Side-chain swaps in a minibinder against a putative iron uptake regulatory protein

The target is a putative iron uptake regulatory protein from Intrasporangiaceae.

Target sequence: MSDLGTRLRAAGRRLTPQRQQVLDAVERLGHATPEQIVDAVSAQADAPMALSTVYRSLEALQELGLVTHTHVDHRVPSYHLTTHATHIHVVCRECGSVDEAPVEVAQEFVARLDGSLGFQADVTHAAIHGLCRTCRKQS

Starting 64-residue minibinder: MTREERRARKLEILEKLKENPEGFDYYMREFVKVLDEGPDDPPLENDAEMYEMLKTYREYLASQ

Predicted structure:
């Protein structure tokens, strides 16, 4: 079991069942809006989870440092495990798929913004829109 | 706060969001704080307002 899996198990001993279900859904989905989490949890449970319960759970999990969110332009925020904070999100504008690259991919880009503008870029809180490998081949 | 005061505050937050939809993250966080103050309030009542907040924000984003 990885360090993340061990932390999730330890934190799960202190989480309500509803918060555990939300955390599991975020882990399973990778990146999810609160509405997507409602759908995923409701599909696995015999009882639907209210949107308000999902938002309360996400706030609690974020306070515990287990999840964080990313603002994707023109969309509501999506949530992911905190361990994904070391990655850049790329979004396909054709199929909507989300993928990740390590922040080191943007290392020179960040350095050039700092050098030319004195701007400290945070590439972990934004998404880069483009075309995925599949959608590029079908251009 | 009483349940009636919480309901009024929730509706106030929704109206403020409609006036300034760019503040969605702030107003949604404020809404969740009100939920935490009344854990016995009916959860499905809160869902209607929350879905309206999401609809409002999506319409704003589409207009940008």
């Amino acid at each position: 079991m990885s360090d993340l899996g061990t932390r999730l198990r330890a934190a799960g001993r202190r989480l309500t069942p509803q918060r555990q279900q939300v955390l599991d859904a975020v882990e399973r989905l990778g990146h999810a809006t609160p509405e997507q989490i409602v759908d995923a949890v409701s599909a696995q449970a015999d009882a639907p989870m209210a949107l308000s319960t999902v938002y309360r759970s996400l706030e609690a999990l974020q306070e515990l440092g287990l999840v964080t969110h990313t603002h994707v332009d023109h969309r509501v925020p999506s949530y992911h495990l905190t361990t994904h904070a070391t990655h850049i999100h790329v979004v396909c504008r054709e199929c909507g798929s989300v993928d990740e690259a390590p922040v080191e991919v943007a290392q020179e880009f960040v350095a050039r913004l700092d050098g030319s503008l004195g701007f400290q870029a945070d590439v972990t809180h934004a998404a880069i829109h483009g075309l995925c490998r599949t959608c590029r081949k079908q251009s | 706060m009483t349940r009636e005061e919480r309901r009024a505050r929730k509706l106030e937050i929704l109206e403020k969001l409609k006036e300034n939809p760019e503040g969605f993250d702030y107003y949604m966080r404020e809404f969740v704080k009100v939920l935490d103050e009344g854990p016995d309030d009916p959860p499905l009542e809160n869902d209607a307002e929350m879905y309206e907040m999401l609809k409002t924000y999506r319409e704003y984003l589409a207009s940008q």

All structures and binding effects described here were computed, and none was measured.

The first design combined L17F and D36N and was predicted to stabilize the complex. Binder position 17, in helix 1, stayed off the target. In helix 2, Asn36 replaced a salt bridge to target Arg56 with a hydrogen bond, while binder Arg29 lost its bridge to target Glu59. These contacts don't explain the gain, and neither swap can be credited alone. Both entered the template, the best design so far.

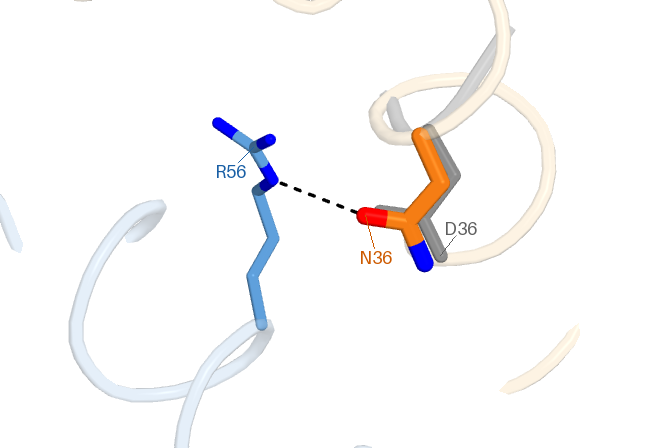
D36N beside target Arg56, with the old side chain gray, the new one orange and target residues blue. Dashes in these pictures mark polar contacts in a single prediction; the text goes by what most predictions agree on, which may be fewer bonds.

L54R, in helix 3, was predicted to be severely damaging. Binder Leu54 had rested against target Glu35 and Val76, and with arginine the binder could not be placed reliably. Despite the nearby acid, a long charged side chain probably fitted this partly greasy spot poorly.

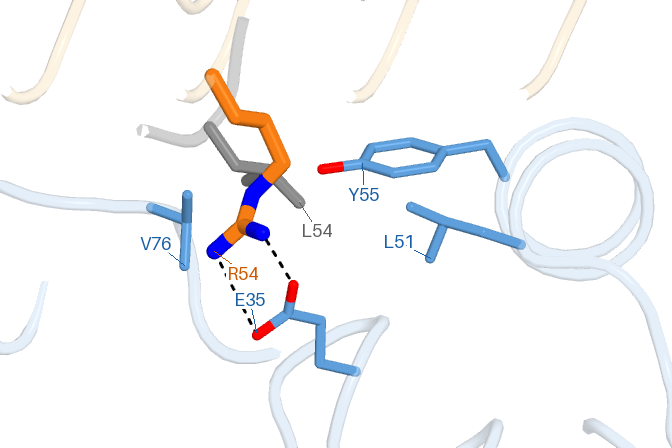
L54R with target Glu35, Leu51, Tyr55 and Val76.

M50I was predicted to be advantageous and joined the template. Isoleucine met the same target residues as methionine: Leu51, Ser52 and Tyr55. Elsewhere, binder Asp25 gained a hydrogen bond to target His69, Arg29 recovered its bridge and Pro43 reached target Ala50, though binder Tyr51 left target Glu35. The stiffer, branched side chain may have seated the helices better.

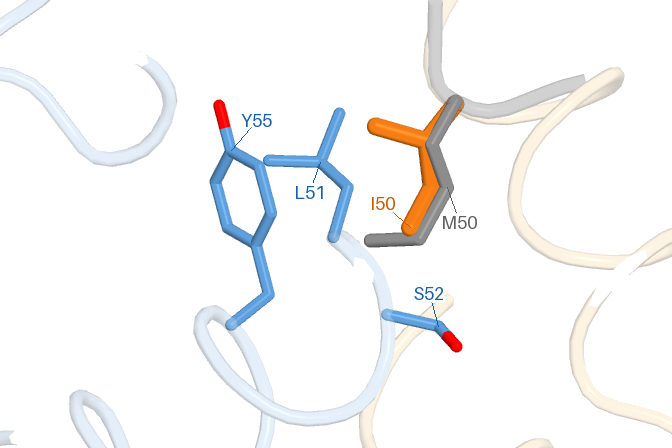
M50I with target Leu51, Ser52 and Tyr55.

With D25G, the prediction was a less stable complex. Binder Asp25 had hydrogen-bonded to target His69 and His71. Glycine offered them nothing, and the Arg29 bridge went too. Glycine's flexibility may also have loosened helix 2.

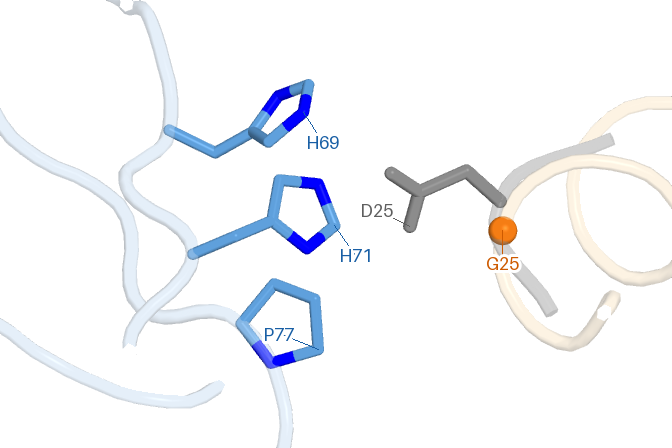
D25G with target His69, His71 and Pro77.

Q64N, at the binder's C-terminus, was predicted to destabilize the complex greatly. Gln64 had only grazed target His74, yet the asparagine version gave no trustworthy binding arrangement. So faint a contact doesn't account for the result.

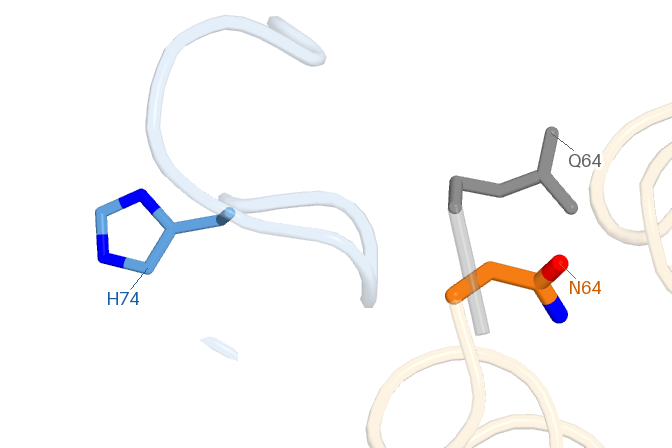
Q64N near target His74.

L35A was predicted to do heavy damage. Binder Leu35 had leaned on target Arg56, which alanine scarcely reached. The binder shifted, losing Asp25's hydrogen bond to target His71 and the contacts of Pro43 and Asp47 with target Ala50. Leucine's bulk apparently helped hold the whole binder in position.

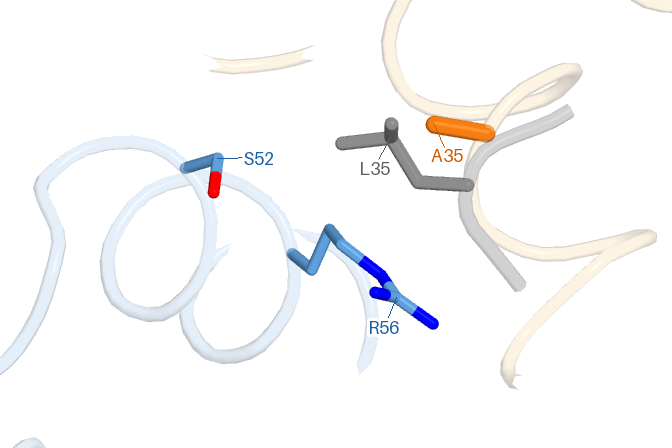
L35A with target Ser52 and Arg56.

For L61M, the predicted effect was destabilizing. Near the end of helix 3, binder Leu61 had touched target His74 and Arg75. Methionine kept only His74, and binder Pro43 left target Ala50. A branched side chain seems to fit this loop better.

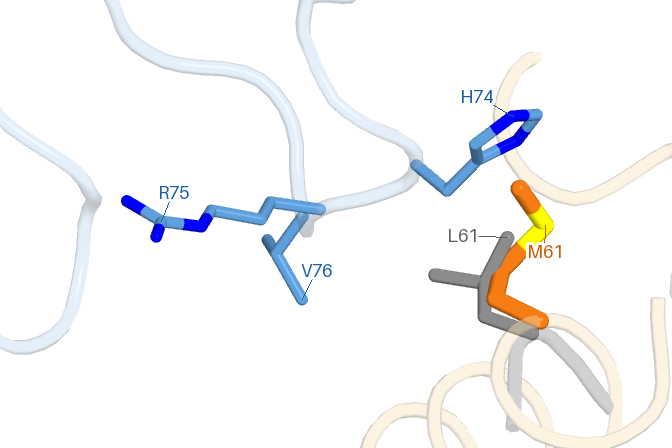
L61M with target His74, Arg75 and Val76.

Together, F24K and D25S were predicted to be highly damaging. Binder Phe24 had lain against target Pro77, with Asp25 bonded to the histidines, and the new design had no dependable placement. Losing a ring against proline and an acid beside histidines could both have mattered, but their shares can't be separated.

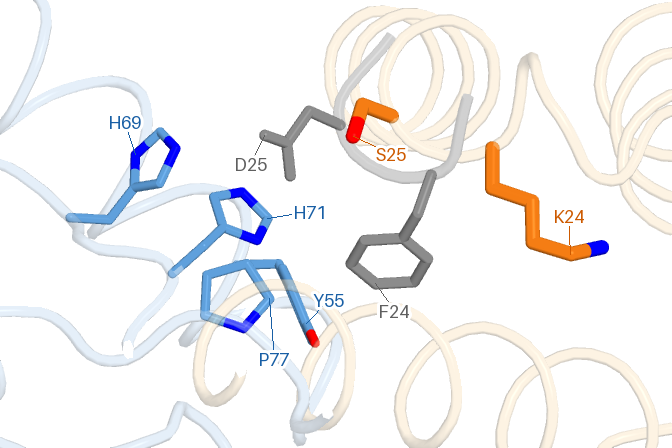
F24K and D25S laid onto the template's pose, with target Tyr55, His69, His71 and Pro77.

R29Q was predicted to destabilize the complex sharply. Neutral glutamine made no lasting contact in place of binder Arg29's salt bridge to target Glu59. The binder also lost Asp25's bond to target His69 and Pro43's contact with target Ala50. Since the first design had improved without this bridge, the wider losses probably contributed.

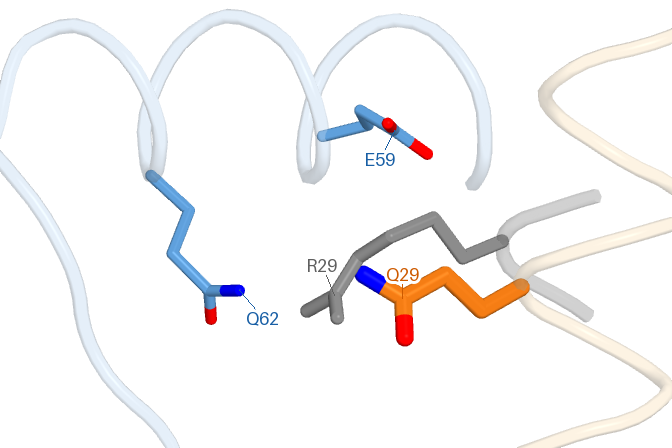
R29Q with target Glu59 and Gln62.

The pair P43D and Y51R was predicted to be tolerated, with essentially no change. Binder Asp43 traded proline's contact with target Ala50 for hydrogen bonds to Ser52 and Thr53 and a salt bridge to Arg56. Binder Arg51 touched target Leu51, as tyrosine had. Some contacts appeared along helix 2, but binder Asp47 lost target Ala50 and a hydrogen bond to Ser52. Gains and losses may have cancelled, and the template stayed as it was.

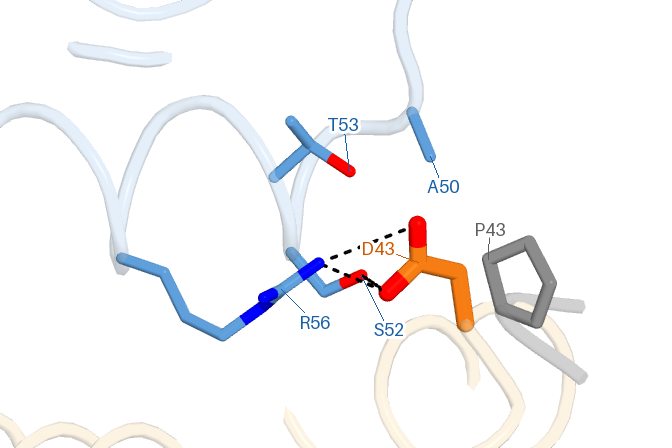
P43D with target Ala50, Ser52, Thr53 and Arg56.

A large destabilization was predicted for D47Y. Binder Asp47 had sat against target Ala50 and Leu51, hydrogen-bonding to the backbone of Leu51 and Ser52 and to the Ser52 side chain. With tyrosine, no convincing complex emerged. A small carboxylate suits exposed backbone NH groups at the start of a helix, and a bulky ring presumably could not substitute.

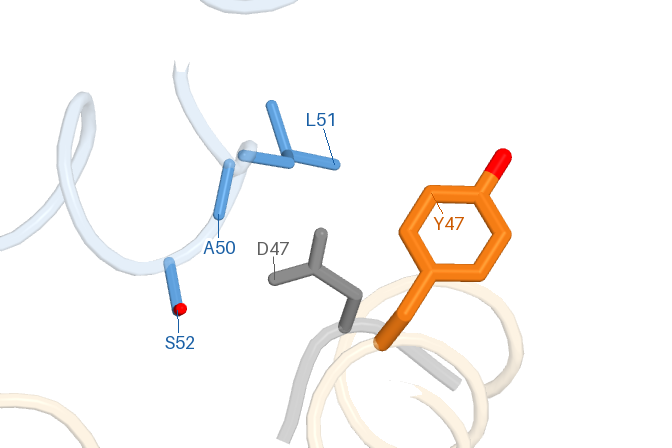
D47Y laid onto the template's pose, with target Ala50, Leu51 and Ser52.

Y57V was predicted to be very damaging. Binder Tyr57 had covered target Val76, and the valine design's position was left uncertain. Valine was probably too short to reach across, and it also favors helices less.

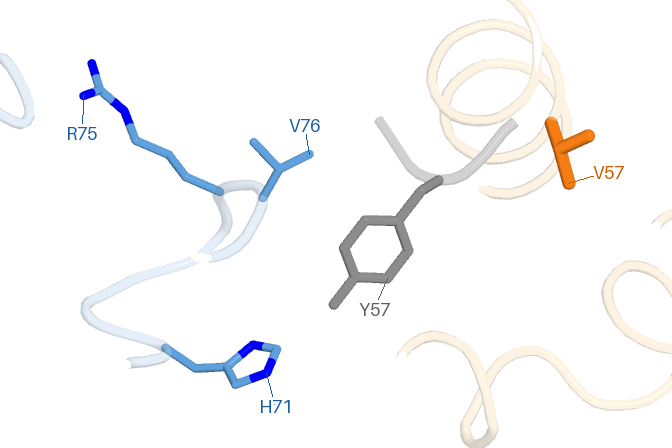
Y57V laid onto the template's pose, with target His71, Arg75 and Val76.

Y51R on its own was predicted to stabilize the complex and was carried into the template. Binder Arg51 kept tyrosine's contact with target Leu51 and added a salt bridge to target Glu35, as suits a long aliphatic stem with a charged tip. That bridge had been absent from the earlier pair, suggesting that P43D had offset the benefit.

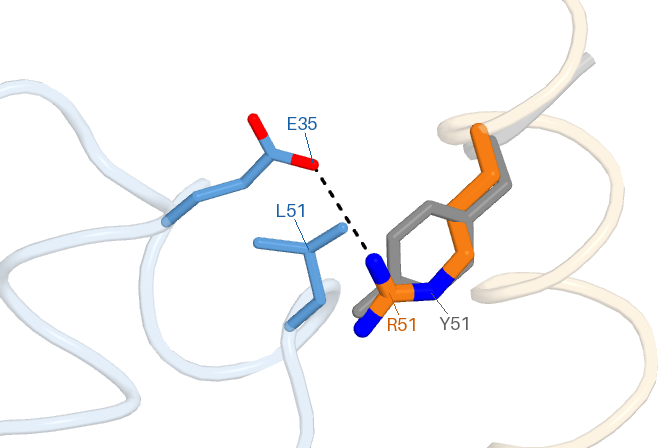
Y51R with target Glu35 and Leu51.

D25N was predicted to be damaging. Binder Asn25 still hydrogen-bonded to target His71 and also touched Pro77, but the bond to His69 vanished, and binder Leu35 drew away from target Ser52. Taken with the glycine result, this suggests that a carboxylate serves the two histidines best.

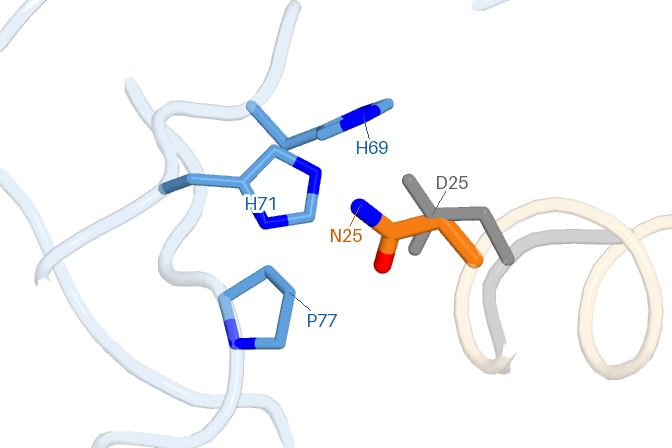
D25N with target His69, His71 and Pro77.

The charge reversal R58E was predicted to destabilize the complex. Binder Arg58 had formed a salt bridge with target Glu35 and touched Val76. Glutamate lost both and put a negative charge beside Glu35. That likely outweighed the extra contact binder Asn36 made with target Arg56.

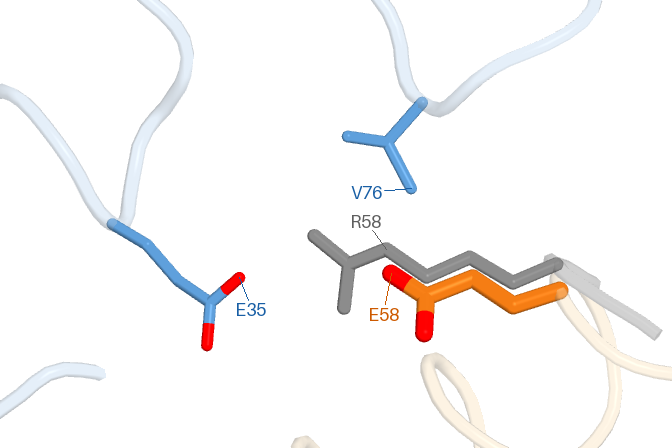
R58E with target Glu35 and Val76.

Combining N46H and R51L gave a predicted drop in stability. Binder position 46 only brushed target Ser52 with either side chain. Leucine at binder position 51 still touched target Leu51 but could not bridge to Glu35, and binder Leu35 lost target Ser52. The missing bridge is a plausible cause, though the swaps were not separated.

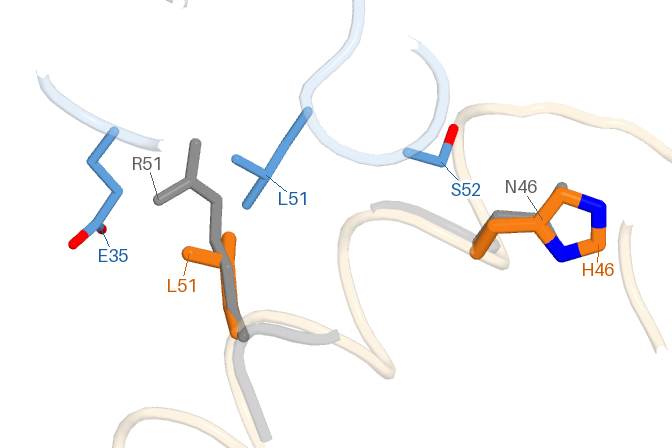
N46H and R51L with target Glu35, Leu51 and Ser52.

I50P with L54F was predicted to be severely destabilizing. Binder Ile50 had nestled against target Leu51, Ser52 and Tyr55, and Leu54 against Glu35 and Val76. The new design could not be positioned with any certainty. Proline may have disrupted helix 3, phenylalanine may have crowded the interface, or both.

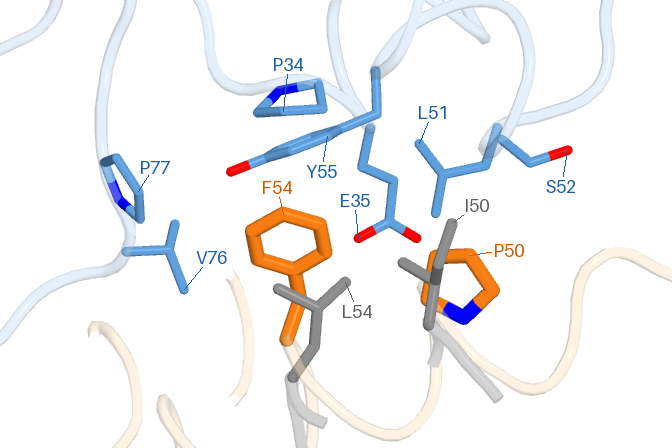
I50P and L54F with target residues including Glu35, Leu51, Tyr55 and Val76.

N46L was predicted to damage the complex badly. Binder Asn46 had been just within reach of target Ser52, whereas leucine lay against target His71, in another part of the site. Binder Leu35 lost target Ser52, and Asn36 lost its hydrogen bond to Arg56. The exposed hydrophobic group may have favored a different, poorer arrangement.

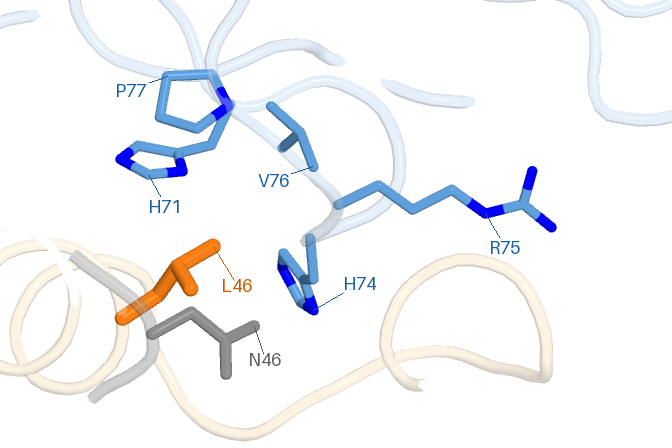
N46L with the old binder laid onto the new pose, showing target His71, His74, Arg75, Val76 and Pro77.

The best design overall carried L17F, D36N, M50I and Y51R. It was predicted to form a far more stable complex than the starting binder, with a confidently modelled interface.

Final sequence: MTREERRARKLEILEKFKENPEGFDYYMREFVKVLNEGPDDPPLENDAEIREMLKTYREYLASQ

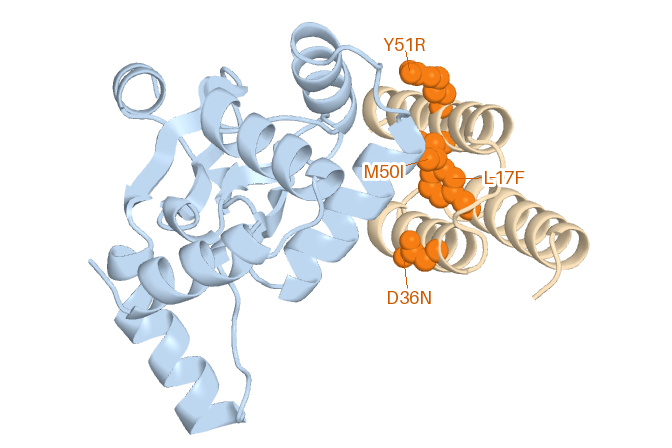
The final complex, with the target pale blue, the binder pale orange and side chains that differ from the start as orange spheres.

Against this target, the predictions favor a hydrophobic center formed by helices 2 and 3. Binder Met28, Val32, Leu35 and Ile50 covered the target helix bearing Leu51, Ser52, Tyr55 and Arg56, although Met28 and Val32 were never varied. Position 50 did better with isoleucine than methionine, and position 35 needed more bulk than alanine. Binder Leu54, Tyr57 and Leu61 lined the target loop from His74 to Val76, where leucines and an aromatic ring were preferred, and Phe24 met target Pro77.

Around that center, the predictions favor matched polar groups. The binder did best with aspartate at 47 for the backbone of target Leu51 and Ser52, aspartate at 25 for target His69 and His71, arginine at 29 for target Glu59, and arginines at 51 and 58 for target Glu35. Neutral Asn36 was sufficient opposite target Arg56.

The predictions argue against a negative charge facing target Glu35, arginine at binder position 54, a bulky ring at 47, shrinking 35 or 57, and removing the charge at 25 or 29. They also favor leaving binder Asn46 and Gln64 alone, since swaps there were costly even though both residues hardly met the target.